Researcher: The target is a putative SegE-like endonuclease from Enterobacterales, possibly just one domain of this GIY-YIG protein. The site spans helices, strands and loops.

Target sequence: MRITKDWEMYNPEQWELTDVDSGNYASFVYIIRFEDGRFYIGMKNVYKRLRDAKKLLSTTQSSDWKKYTGSSTKVNKLIDAGYDYEKSILWCFKTANEAAIVEAALICMFGLLPDNLNKAVMCKARLPLNGAALYGVIQTLIGELQ

Starting antibody Fv: VH: QVQLVQSGAEVKKPGSSVKVSCKASGGTLSYTIVSWVRQAPGQGLEWMGWILQGEGRLNYAQKFQGRVIITADESSNTAYMELNSLKSEDTAVYYCAKGRPYYGSESSESSGGGLDIWGQGTMVTVSS VL: DIVLTQTPLSLPVSLGDQASISCRSSQSVKRFLYINNVHWYLQKPGQSPKLLIYKDSNRASGVPDRFSGSGSGTDFTLKISRVEAEDLGVYFCSQRDSRARYTFGAGTKLELK

Co-folded model of the target and the binder:
Amino acid sequence: MRITKDWEMYNPEQWELTDVDSGNYASFVYIIRFEDGRFYIGMKNVYKRLRDAKKLLSTTQSSDWKKYTGSSTKVNKLIDAGYDYEKSILWCFKTANEAAIVEAALICMFGLLPDNLNKAVMCKARLPLNGAALYGVIQTLIGELQ
Amino acid sequence: QVQLVQSGAEVKKPGSSVKVSCKASGGTLSYTIVSWVRQAPGQGLEWMGWILQGEGRLNYAQKFQGRVIITADESSNTAYMELNSLKSEDTAVYYCAKGRPYYGSESSESSGGGLDIWGQGTMVTVSS
Amino acid sequence: DIVLTQTPLSLPVSLGDQASISCRSSQSVKRFLYINNVHWYLQKPGQSPKLLIYKDSNRASGVPDRFSGSGSGTDFTLKISRVEAEDLGVYFCSQRDSRARYTFGAGTKLELK
């Protein structure tokens, strides 16, 4: 029995919630925020066993992304105890590799703050050949989240 | 619906202390933030601090640091605010207040971080 | 700390008028990582404040649609399209930062001419 909050889109002018599973994106980076200022940054795949949106098939199944509250034991303990929170999708990506890079960059930037609930930065991702776009995304998110 | 009922009005002398209670009914204060806000006669609202029940986290406004003690008693579903070393300028109505959390698509009563639930206020008069 | 400056401090109106109250923040209000939204409250004489608008533009439960909030960055506005007698009182803007610390404007008294 788990009652979870709905996702909020961080920038609803860029994405509506229905865009997330439109078939154009494989993964997203998110933030979970608690009422007292503690926060967690993570990523989630939109579809089961799909890491690149261009490989989507008619048989590809949705993940549990709508009710997802992250993999952190601490975050889930707080949510399960009844602490109030919000969960927001920060950016949608065509590939899980892109999301992993952005997640790691945000954790490196904000994970040193005392209210951060992330415990480690763990990233196995290849840098993309066309990194300028992803660099711009990281710059935008760092500026907006500060 | 959660309701917050505060203790009654008090008259205090300078240098003394006051402790105001804030009892919740219709829901629990556990795992929520309760804020304390005061209002001097004819003046605006001034946030004093909060307590997060469960983990016992606290946050005090700088102006009141060292004079205010905010506590909670989970067994009685009651939060407390104690203000020490009272002066005449501490004469005010003291409120407890909290937000209303969002509960997914099944809830329409989010306050989105706004203070939606207020106690009735406790007048504290400091006079010699 | 963020300072919220409300204008005007007193707003005399006739019933049926439009009313507009301004709230200016000393710093930009950020969202999501640091919960820095502007909220609006009405306090009637002898009563506790009542939340009207949260997160800049969202009406709280039971608040009539004649109330609207707008703004971003440092400038925020509360508008009442047609003032009714029940709308009289003192309006406060507030900001809640990422650690749930609140700052309030000084208030605007909406009163009959």
């Amino acid at each position: 029995m788990r009652i979870t909050k709905d996702w909020e889109m961080y920038n609803p002018e860029q994405w509506e919630l229905t865009d997330v599973d439109s078939g154009n994106y494989a993964s997203f980076v998110y933030i979970i925020r608690f009422e007292d200022g503690r926060f967690y940054i993570g990523m989630k795949n939109v579809y089961k066993r799909l890491r690149d949106a261009k490989k989507l098939l008619s048989t590809t199944q949705s993940s549990d992304w709508k009710k997802y509250t992250g993999s952190s034991t601490k975050v889930n303990k707080l949510i399960d105890a009844g602490y109030d929170y919000e969960k927001s999708i920060l950016w949608c990506f065509k590939t899980a590799n892109e999301a992993a890079i952005v997640e790691a960059a945000l954790i490196c930037m904000f994970g040193l703050l005392p209210d951060n609930l992330n415990k480690a930065v763990m990233c196995k991702a290849r840098l993309p050949l066309n990194g300028a776009a992803l660099y711009g995304v990281i710059q935008t998110l760092i500026g907006e989240l500060q | 619906q959660v309701q917050l009922v505060q203790s009654g009005a008090e008259v205090k002398k300078p240098g003394s202390s006051v402790k105001v209670s804030c009892k919740a009914s219709g829901g629990t204060l556990s795992y929520t933030i309760v804020s304390w806000v005061r209002q001097a006669p004819g003046q605006g609202l001034e946030w004093m601090g909060w307590i997060l029940q469960g983990e016992g986290r606290l946050n005090y406004a700088q102006k009141f640091q060292g004079r205010v003690i905010i506590t909670a008693d989970e067994s009685s579903n009651t939060a407390y605010m104690e203000l020490n070393s009272l002066k005449s300028e501490d004469t005010a109505v003291y409120y407890c207040a909290k937000g209303r959390p969002y509960y997914g698509s099944e809830s329409s009563e989010s306050s989105g971080g706004g203070l939606d639930i207020w106690g009735q206020g406790t007048m504290v008069t400091v006079s010699s | 700390d963020i300072v919220l400056t409300q204008t005007p401090l007193s707003l005399p109106v006739s019933l049926g008028d439009q009313a507009s109250i301004s709230c200016r923040s000393s710093q930009s209000v950020k969202r999501f990582l640091y919960i820095n939204n502007v909220h609006w409250y009405l306090q009637k004489p002898g009563q506790s404040p009542k939340l009207l608008i949260y997160k800049d533009s969202n009406r709280a439960s039971g608040v009539p649609d004649r109330f609207s909030g707008s703004g971003s960055g440092t400038d925020f506005t509360l508008k009442i399209s047609r003032v009714e007698a029940e709308d009289l009182g003192v309006y406060f803007c507030s900001q809640r930062d990422s650690r749930a610390r609140y700052t309030f404007g000084a208030g605007t008294k909406l009163e009959l001419k």

Modeller: Every structure and binding effect here is a computational prediction, not a measurement. Numbering is sequential along each chain. H: and L: mark the antibody's heavy and light chains, and target residues have no prefix.

Researcher: Might H:W50K be expected to bind more poorly?

Modeller: Yes, far poorer binding is expected. H:Trp50, in CDR-H2, rests against Asp36. Lysine could in principle pair with that acid, yet no reliable pose emerges, suggesting that the broad ring matters more than charge.

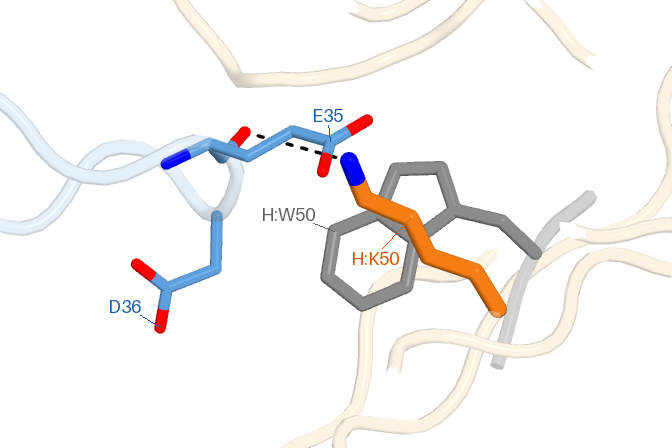
H:W50K beside Glu35 and Asp36, with the old side chain gray, the new one orange and target residues blue. Throughout, dashed lines are the polar contacts of just the one model drawn; the text goes by what most predictions agree on, which may be fewer bonds.

Researcher: Does L:F32L bind more tightly than the starting design?

Modeller: No, about as tightly in the prediction. In CDR-L1, L:Phe32 lies against Arg33 and hydrogen-bonds to it through its backbone. Leucine only grazes it, though new CDR-H3 contacts with Asp6 and Glu86 may compensate. Only improvements are carried forward.

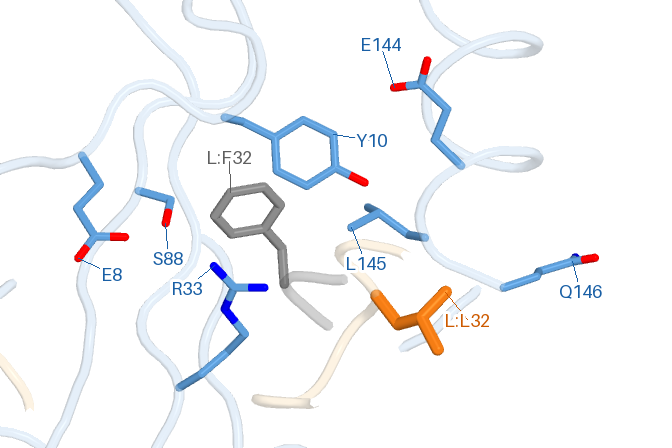
L:F32L near Arg33 and Leu145.

Researcher: Is H:I33A+H:G54A+L:F32I likely to hurt the interaction?

Modeller: Yes, it is predicted to. H:Ala33 trades packing against Glu35 and Asp36 for a backbone hydrogen bond, H:Ala54 only brushes Tyr83, and L:Ile32 moves onto Tyr10, Leu90 and Leu145. L:Arg99 also loses its salt bridge to Asp115. No single substitution can be blamed.

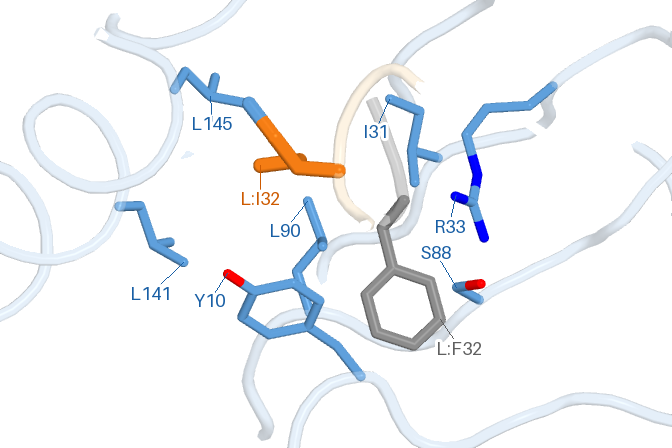
L:F32I near Tyr10, Leu90 and Leu145.

Researcher: Does H:E55R push affinity up or down?

Modeller: Predicted affinity goes far down. H:Glu55, in CDR-H2, forms salt bridges with Arg38 and Lys74. Arginine would probably repel both, and the variant cannot be placed with confidence.

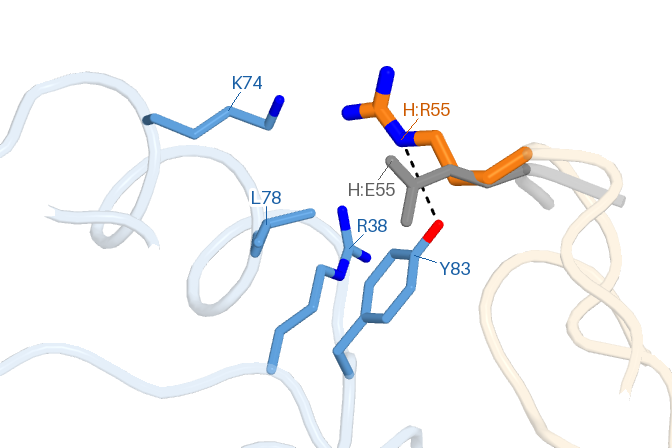
H:E55R near Arg38, Lys74 and Tyr83.

Researcher: In the model, does H:Y31W+L:Y34P+L:R96G tighten or loosen the complex?

Modeller: It greatly loosens the modelled complex, leaving no dependable pose. Beforehand, H:Tyr31 covers Ala81, Gly82 and Tyr83, L:Arg96 bonds to Glu35's backbone, and L:Tyr34 has no lasting contact. Proline and glycine may disturb the loops, but the effects are inseparable.

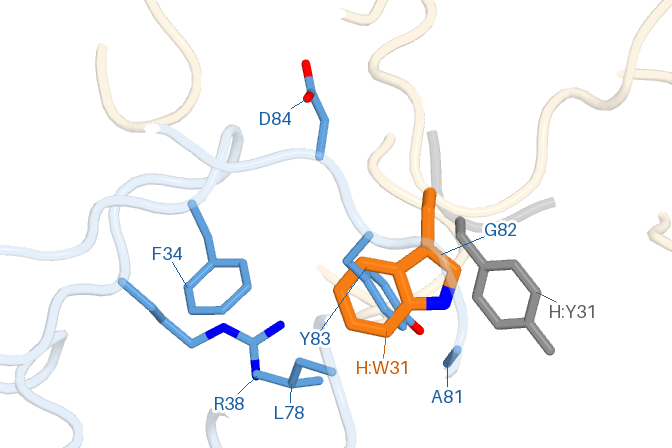
H:Y31W near Ala81 and Tyr83, with the variant laid onto the earlier pose.

Researcher: Might L:F32I+L:Y34R+L:R99N bind more poorly?

Modeller: No, similar binding is expected. L:Ile32 meets the largely hydrophobic Tyr10, Ile31, Leu90 and Leu145, and L:Arg34 reaches Gln146. These gains may offset the Asp115 salt bridge that L:Asn99 gives up.

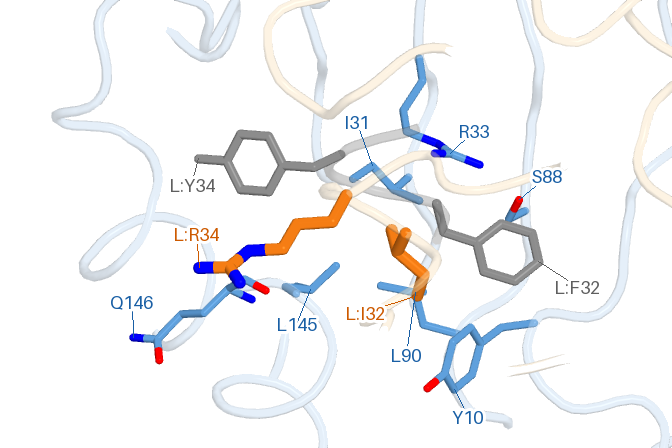
L:F32I+L:Y34R near Tyr10, Leu145 and Gln146.

Researcher: Does H:L52I+H:E55V+L:F32T bind more tightly than the best design so far?

Modeller: No, it is predicted to bind far less tightly, with no trustworthy pose. Valine cannot keep H:Glu55's salt bridges, a plausible cause. But H:Leu52, against Asp36 and Tyr83, and L:Phe32, against Arg33, change too.

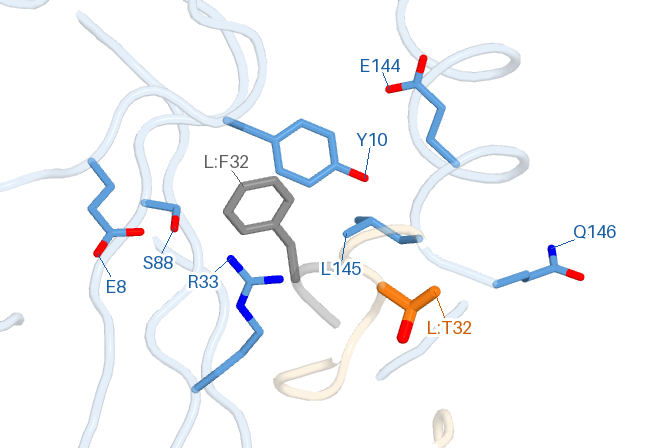
L:F32T near Arg33 and Leu145.

Researcher: Is H:I33L+H:Y103K+H:S108T likely to hurt?

Modeller: No, it is predicted to help, and becomes the best design so far. H:Leu33 keeps the packing against Glu35 and Asp36, while H:Lys103, like the tyrosine, has no steady partner. In CDR-H3, H:Thr108 gains side-chain and backbone hydrogen bonds to Asp6, and H:Ser110 engages Glu86, although H:Tyr102 leaves Lys5. Anchoring that loop may explain the gain, but this step isolates no substitution.

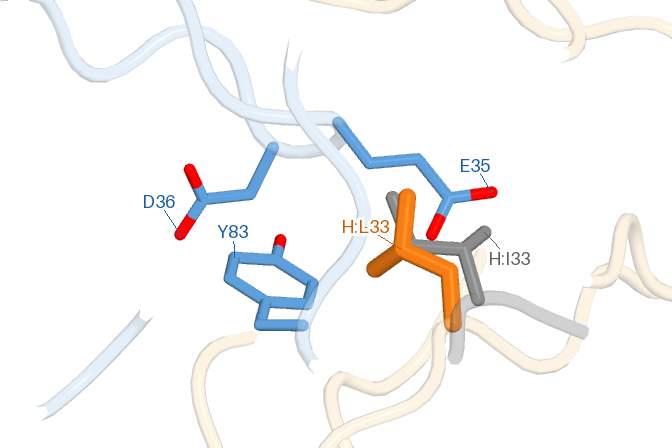
H:I33L beside Glu35 and Asp36.

Researcher: On that design, does L:F32I alone push affinity up or down?

Modeller: Neither, the prediction suggests. L:Phe32 now nestles among Tyr10, Ile31, Leu90 and Leu145, whereas isoleucine only skims Glu144 and Leu145. H:Tyr102 regains Lys5, perhaps compensating. The ring seems dispensable, but stays.

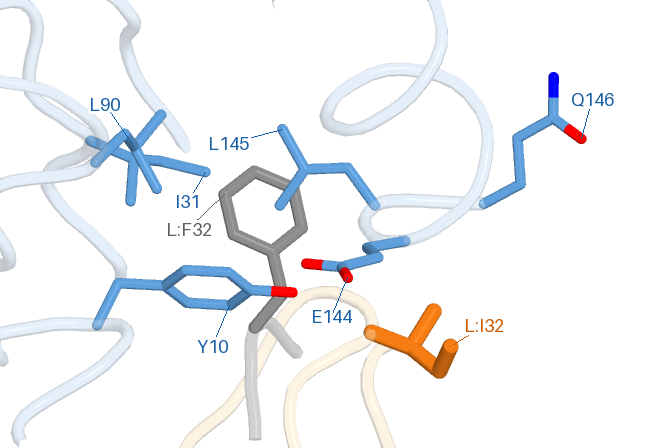
L:F32I near Tyr10, Glu144 and Leu145.

Researcher: Does L:Y34F tighten or loosen the complex?

Modeller: Neither; modelled binding is about the same, so tyrosine stays. Without its hydroxyl, the ring goes from glancing contact to lying against Arg33 to Glu35 and Asp84 to Glu86. The contacts don't explain why this brings no gain.

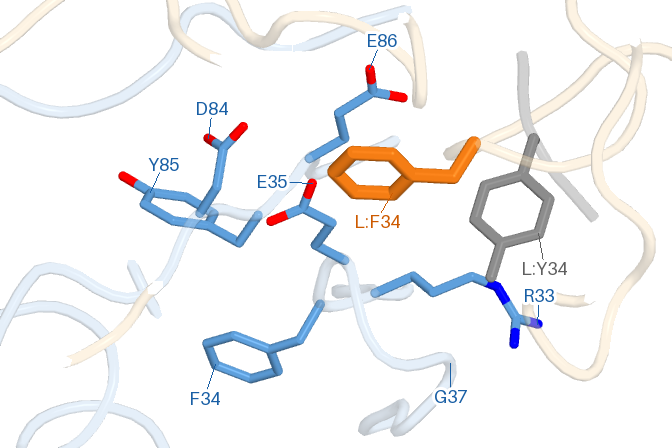
L:Y34F near Phe34, Glu35 and Glu86.

Researcher: Might H:L33R+H:R57E+L:Y34L be expected to bind more poorly?

Modeller: Yes, much poorer binding is expected, and the pose shifts. H:Arg57's salt bridges to Asp36 and Asp115 vanish, and glutamate probably repels those acids. H:Arg33 takes up Asp115 and L:Leu34 meets Tyr10 and Arg33, while H:Trp50 loses Asp36 and H:Leu52 loses Tyr83. Any of the substitutions could contribute.

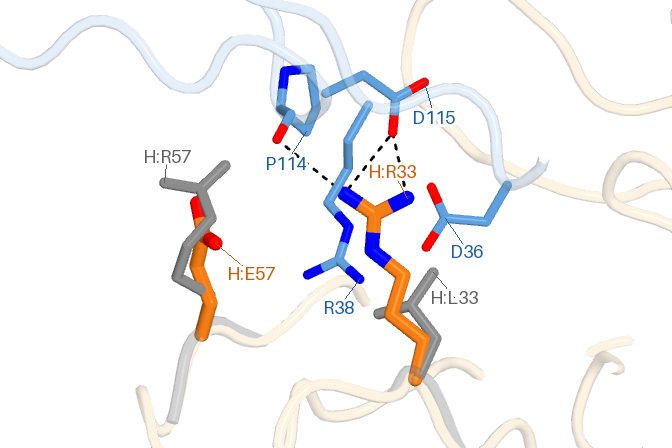
H:L33R+H:R57E near Asp36, Arg38 and Asp115, with the old binder laid onto the new pose.

Researcher: Does H:Y31K bind more tightly than the best design so far?

Modeller: Yes, more tightly in the prediction, and it is kept. In CDR-H1, the tyrosine leans on Ala81, whereas lysine hydrogen-bonds to that residue's backbone and lies along Tyr83. Its slimmer chain may let the loops settle closer, since the backbones of H:Leu33 and H:Gly54 now bond to Glu35 and Tyr83, respectively.

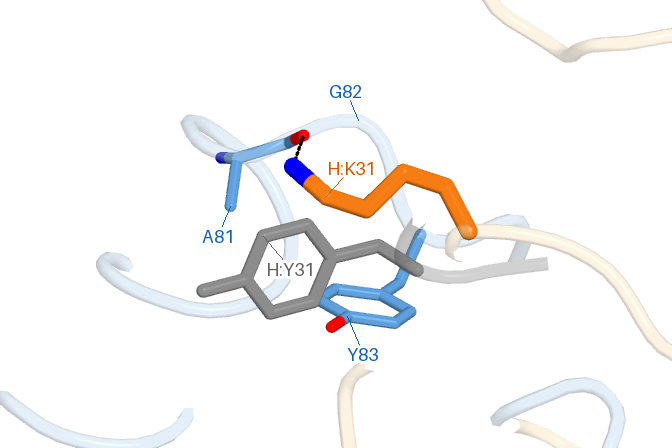
H:Y31K beside Ala81, Gly82 and Tyr83.

Researcher: Is L:R31G likely to hurt the interaction?

Modeller: Yes, the model says it does. L:Arg31, in CDR-L1, hydrogen-bonds to Leu145's backbone near the target's C-terminus, and glycine has no side chain to reach it. H:Gly54's bond to Tyr83 also disappears.

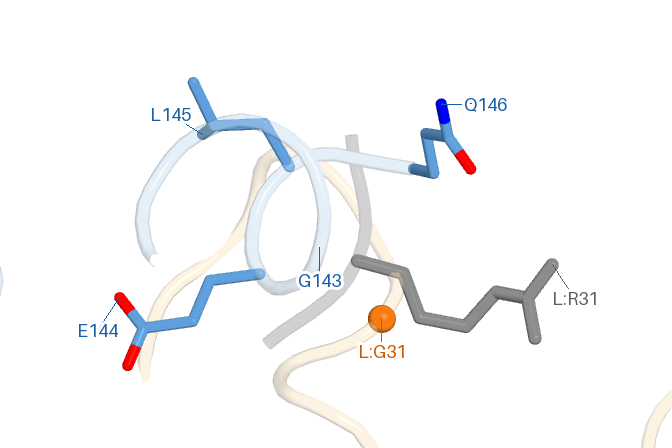
L:R31G near Leu145 and Gln146.

Researcher: Which way does H:G54L push affinity?

Modeller: Down, as computed. Glycine's backbone bond to Tyr83 gives way to a faint touch, and new bonds from H:Ser111 to Asp84 don't make up for it. A side chain may distort this part of CDR-H2.

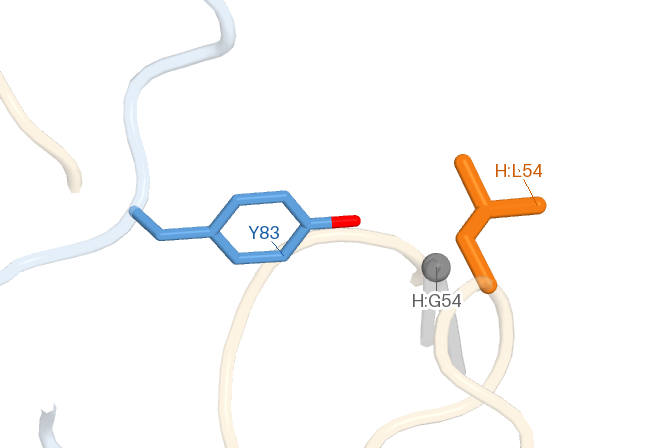
H:G54L beside Tyr83.

Researcher: In the model, does H:S107E tighten or loosen the complex?

Modeller: Neither; computed binding hardly changes, and serine stays. It skirts Ile3 and Lys5 from CDR-H3. Glutamate bonds to Lys5 through its own backbone but forms no salt bridge, so its charge appears unused.

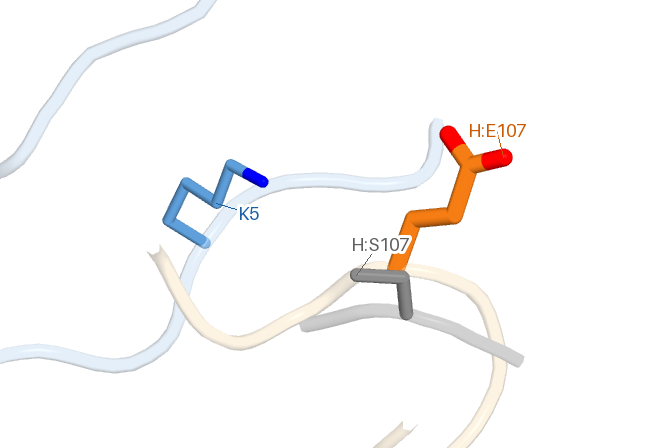
H:S107E beside Lys5.

Researcher: Might H:G113F bind more poorly?

Modeller: No, better binding is expected, and it is kept. This CDR-H3 glycine has no stable contact, whereas phenylalanine spreads across Phe34, Glu35, Asp84, Tyr85 and Glu86. Burying that surface probably outweighs the packing lost by L:Lys30 on Tyr10 and L:Arg96 on Glu35.

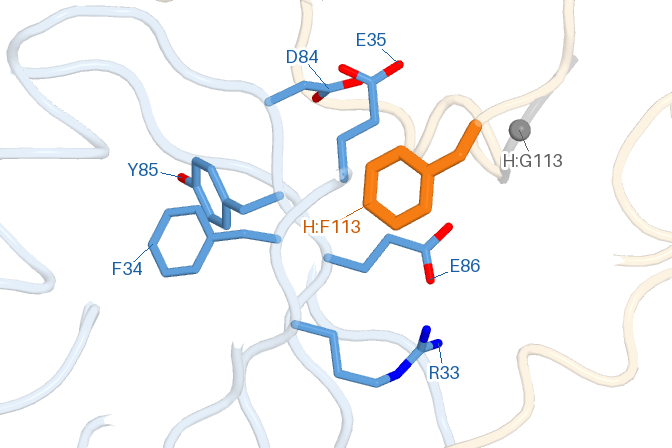
H:G113F near Phe34, Glu35 and Tyr85.

Researcher: Does H:E55F+H:G104V+H:G112K bind more tightly than that design?

Modeller: No, less tightly in the prediction. H:Phe55 retains Leu78 and Tyr83 but forfeits the salt bridges. H:Val104 newly touches Asp80, while H:Lys112 exchanges a backbone bond to Glu86 for likely repulsion from Lys5. Either charge change could contribute.

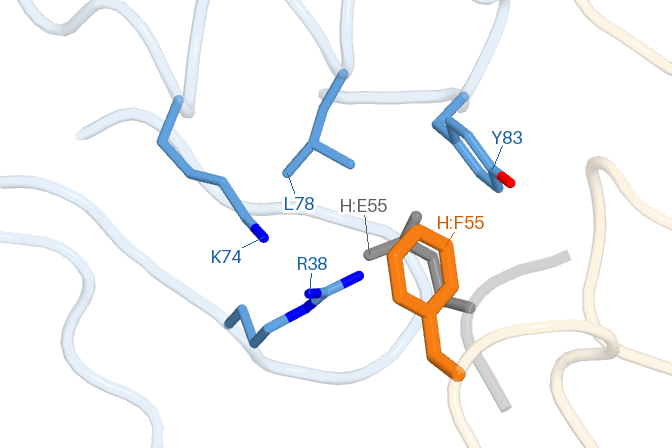
H:E55F near Arg38, Lys74, Leu78 and Tyr83.

Researcher: Which design is best overall?

Modeller: The one carrying H:Y31K+H:I33L+H:Y103K+H:S108T+H:G113F. It is predicted to bind far better than the start, with a confidently modelled interface.

Final sequence: VH: QVQLVQSGAEVKKPGSSVKVSCKASGGTLSKTLVSWVRQAPGQGLEWMGWILQGEGRLNYAQKFQGRVIITADESSNTAYMELNSLKSEDTAVYYCAKGRPYKGSESTESSGFGLDIWGQGTMVTVSS VL: DIVLTQTPLSLPVSLGDQASISCRSSQSVKRFLYINNVHWYLQKPGQSPKLLIYKDSNRASGVPDRFSGSGSGTDFTLKISRVEAEDLGVYFCSQRDSRARYTFGAGTKLELK

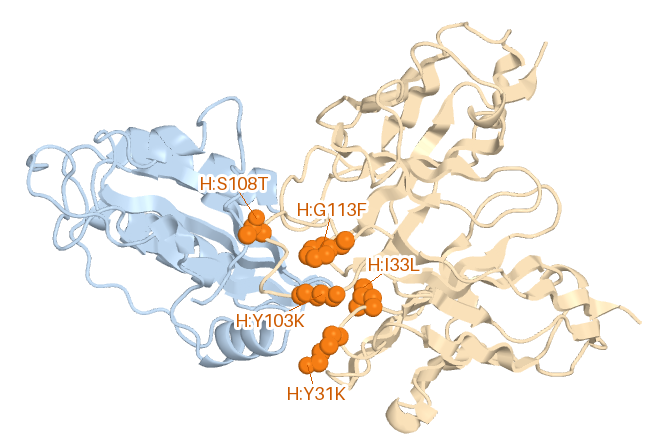
The final complex, with the target pale blue, the binder pale orange and side chains differing from the start as orange spheres.

Researcher: What does this target want from a binder?

Modeller: The predictions favor matched charges in CDR-H2: acidic H:Glu55 facing Arg38 and Lys74, and probably basic H:Arg57 facing Asp36 and Asp115, alongside aromatic H:Trp50 and tiny H:Gly54. They favor long hydrogen-bond donors, H:Lys31 and L:Arg31, and an aromatic ring, H:Phe113, over Phe34 and Tyr85. Aliphatic H:Leu33 and hydrogen-bonding H:Thr108 fit too, though they are only tested in combination.

L:Phe32 tolerates leucine or isoleucine, and added contacts alone, as with L:Y34F, need not improve predicted binding. The predictions argue against reversing or removing the CDR-H2 charges, replacing H:Trp50 with lysine, adding bulk at H:Gly54, and stripping L:Arg31 of its side chain.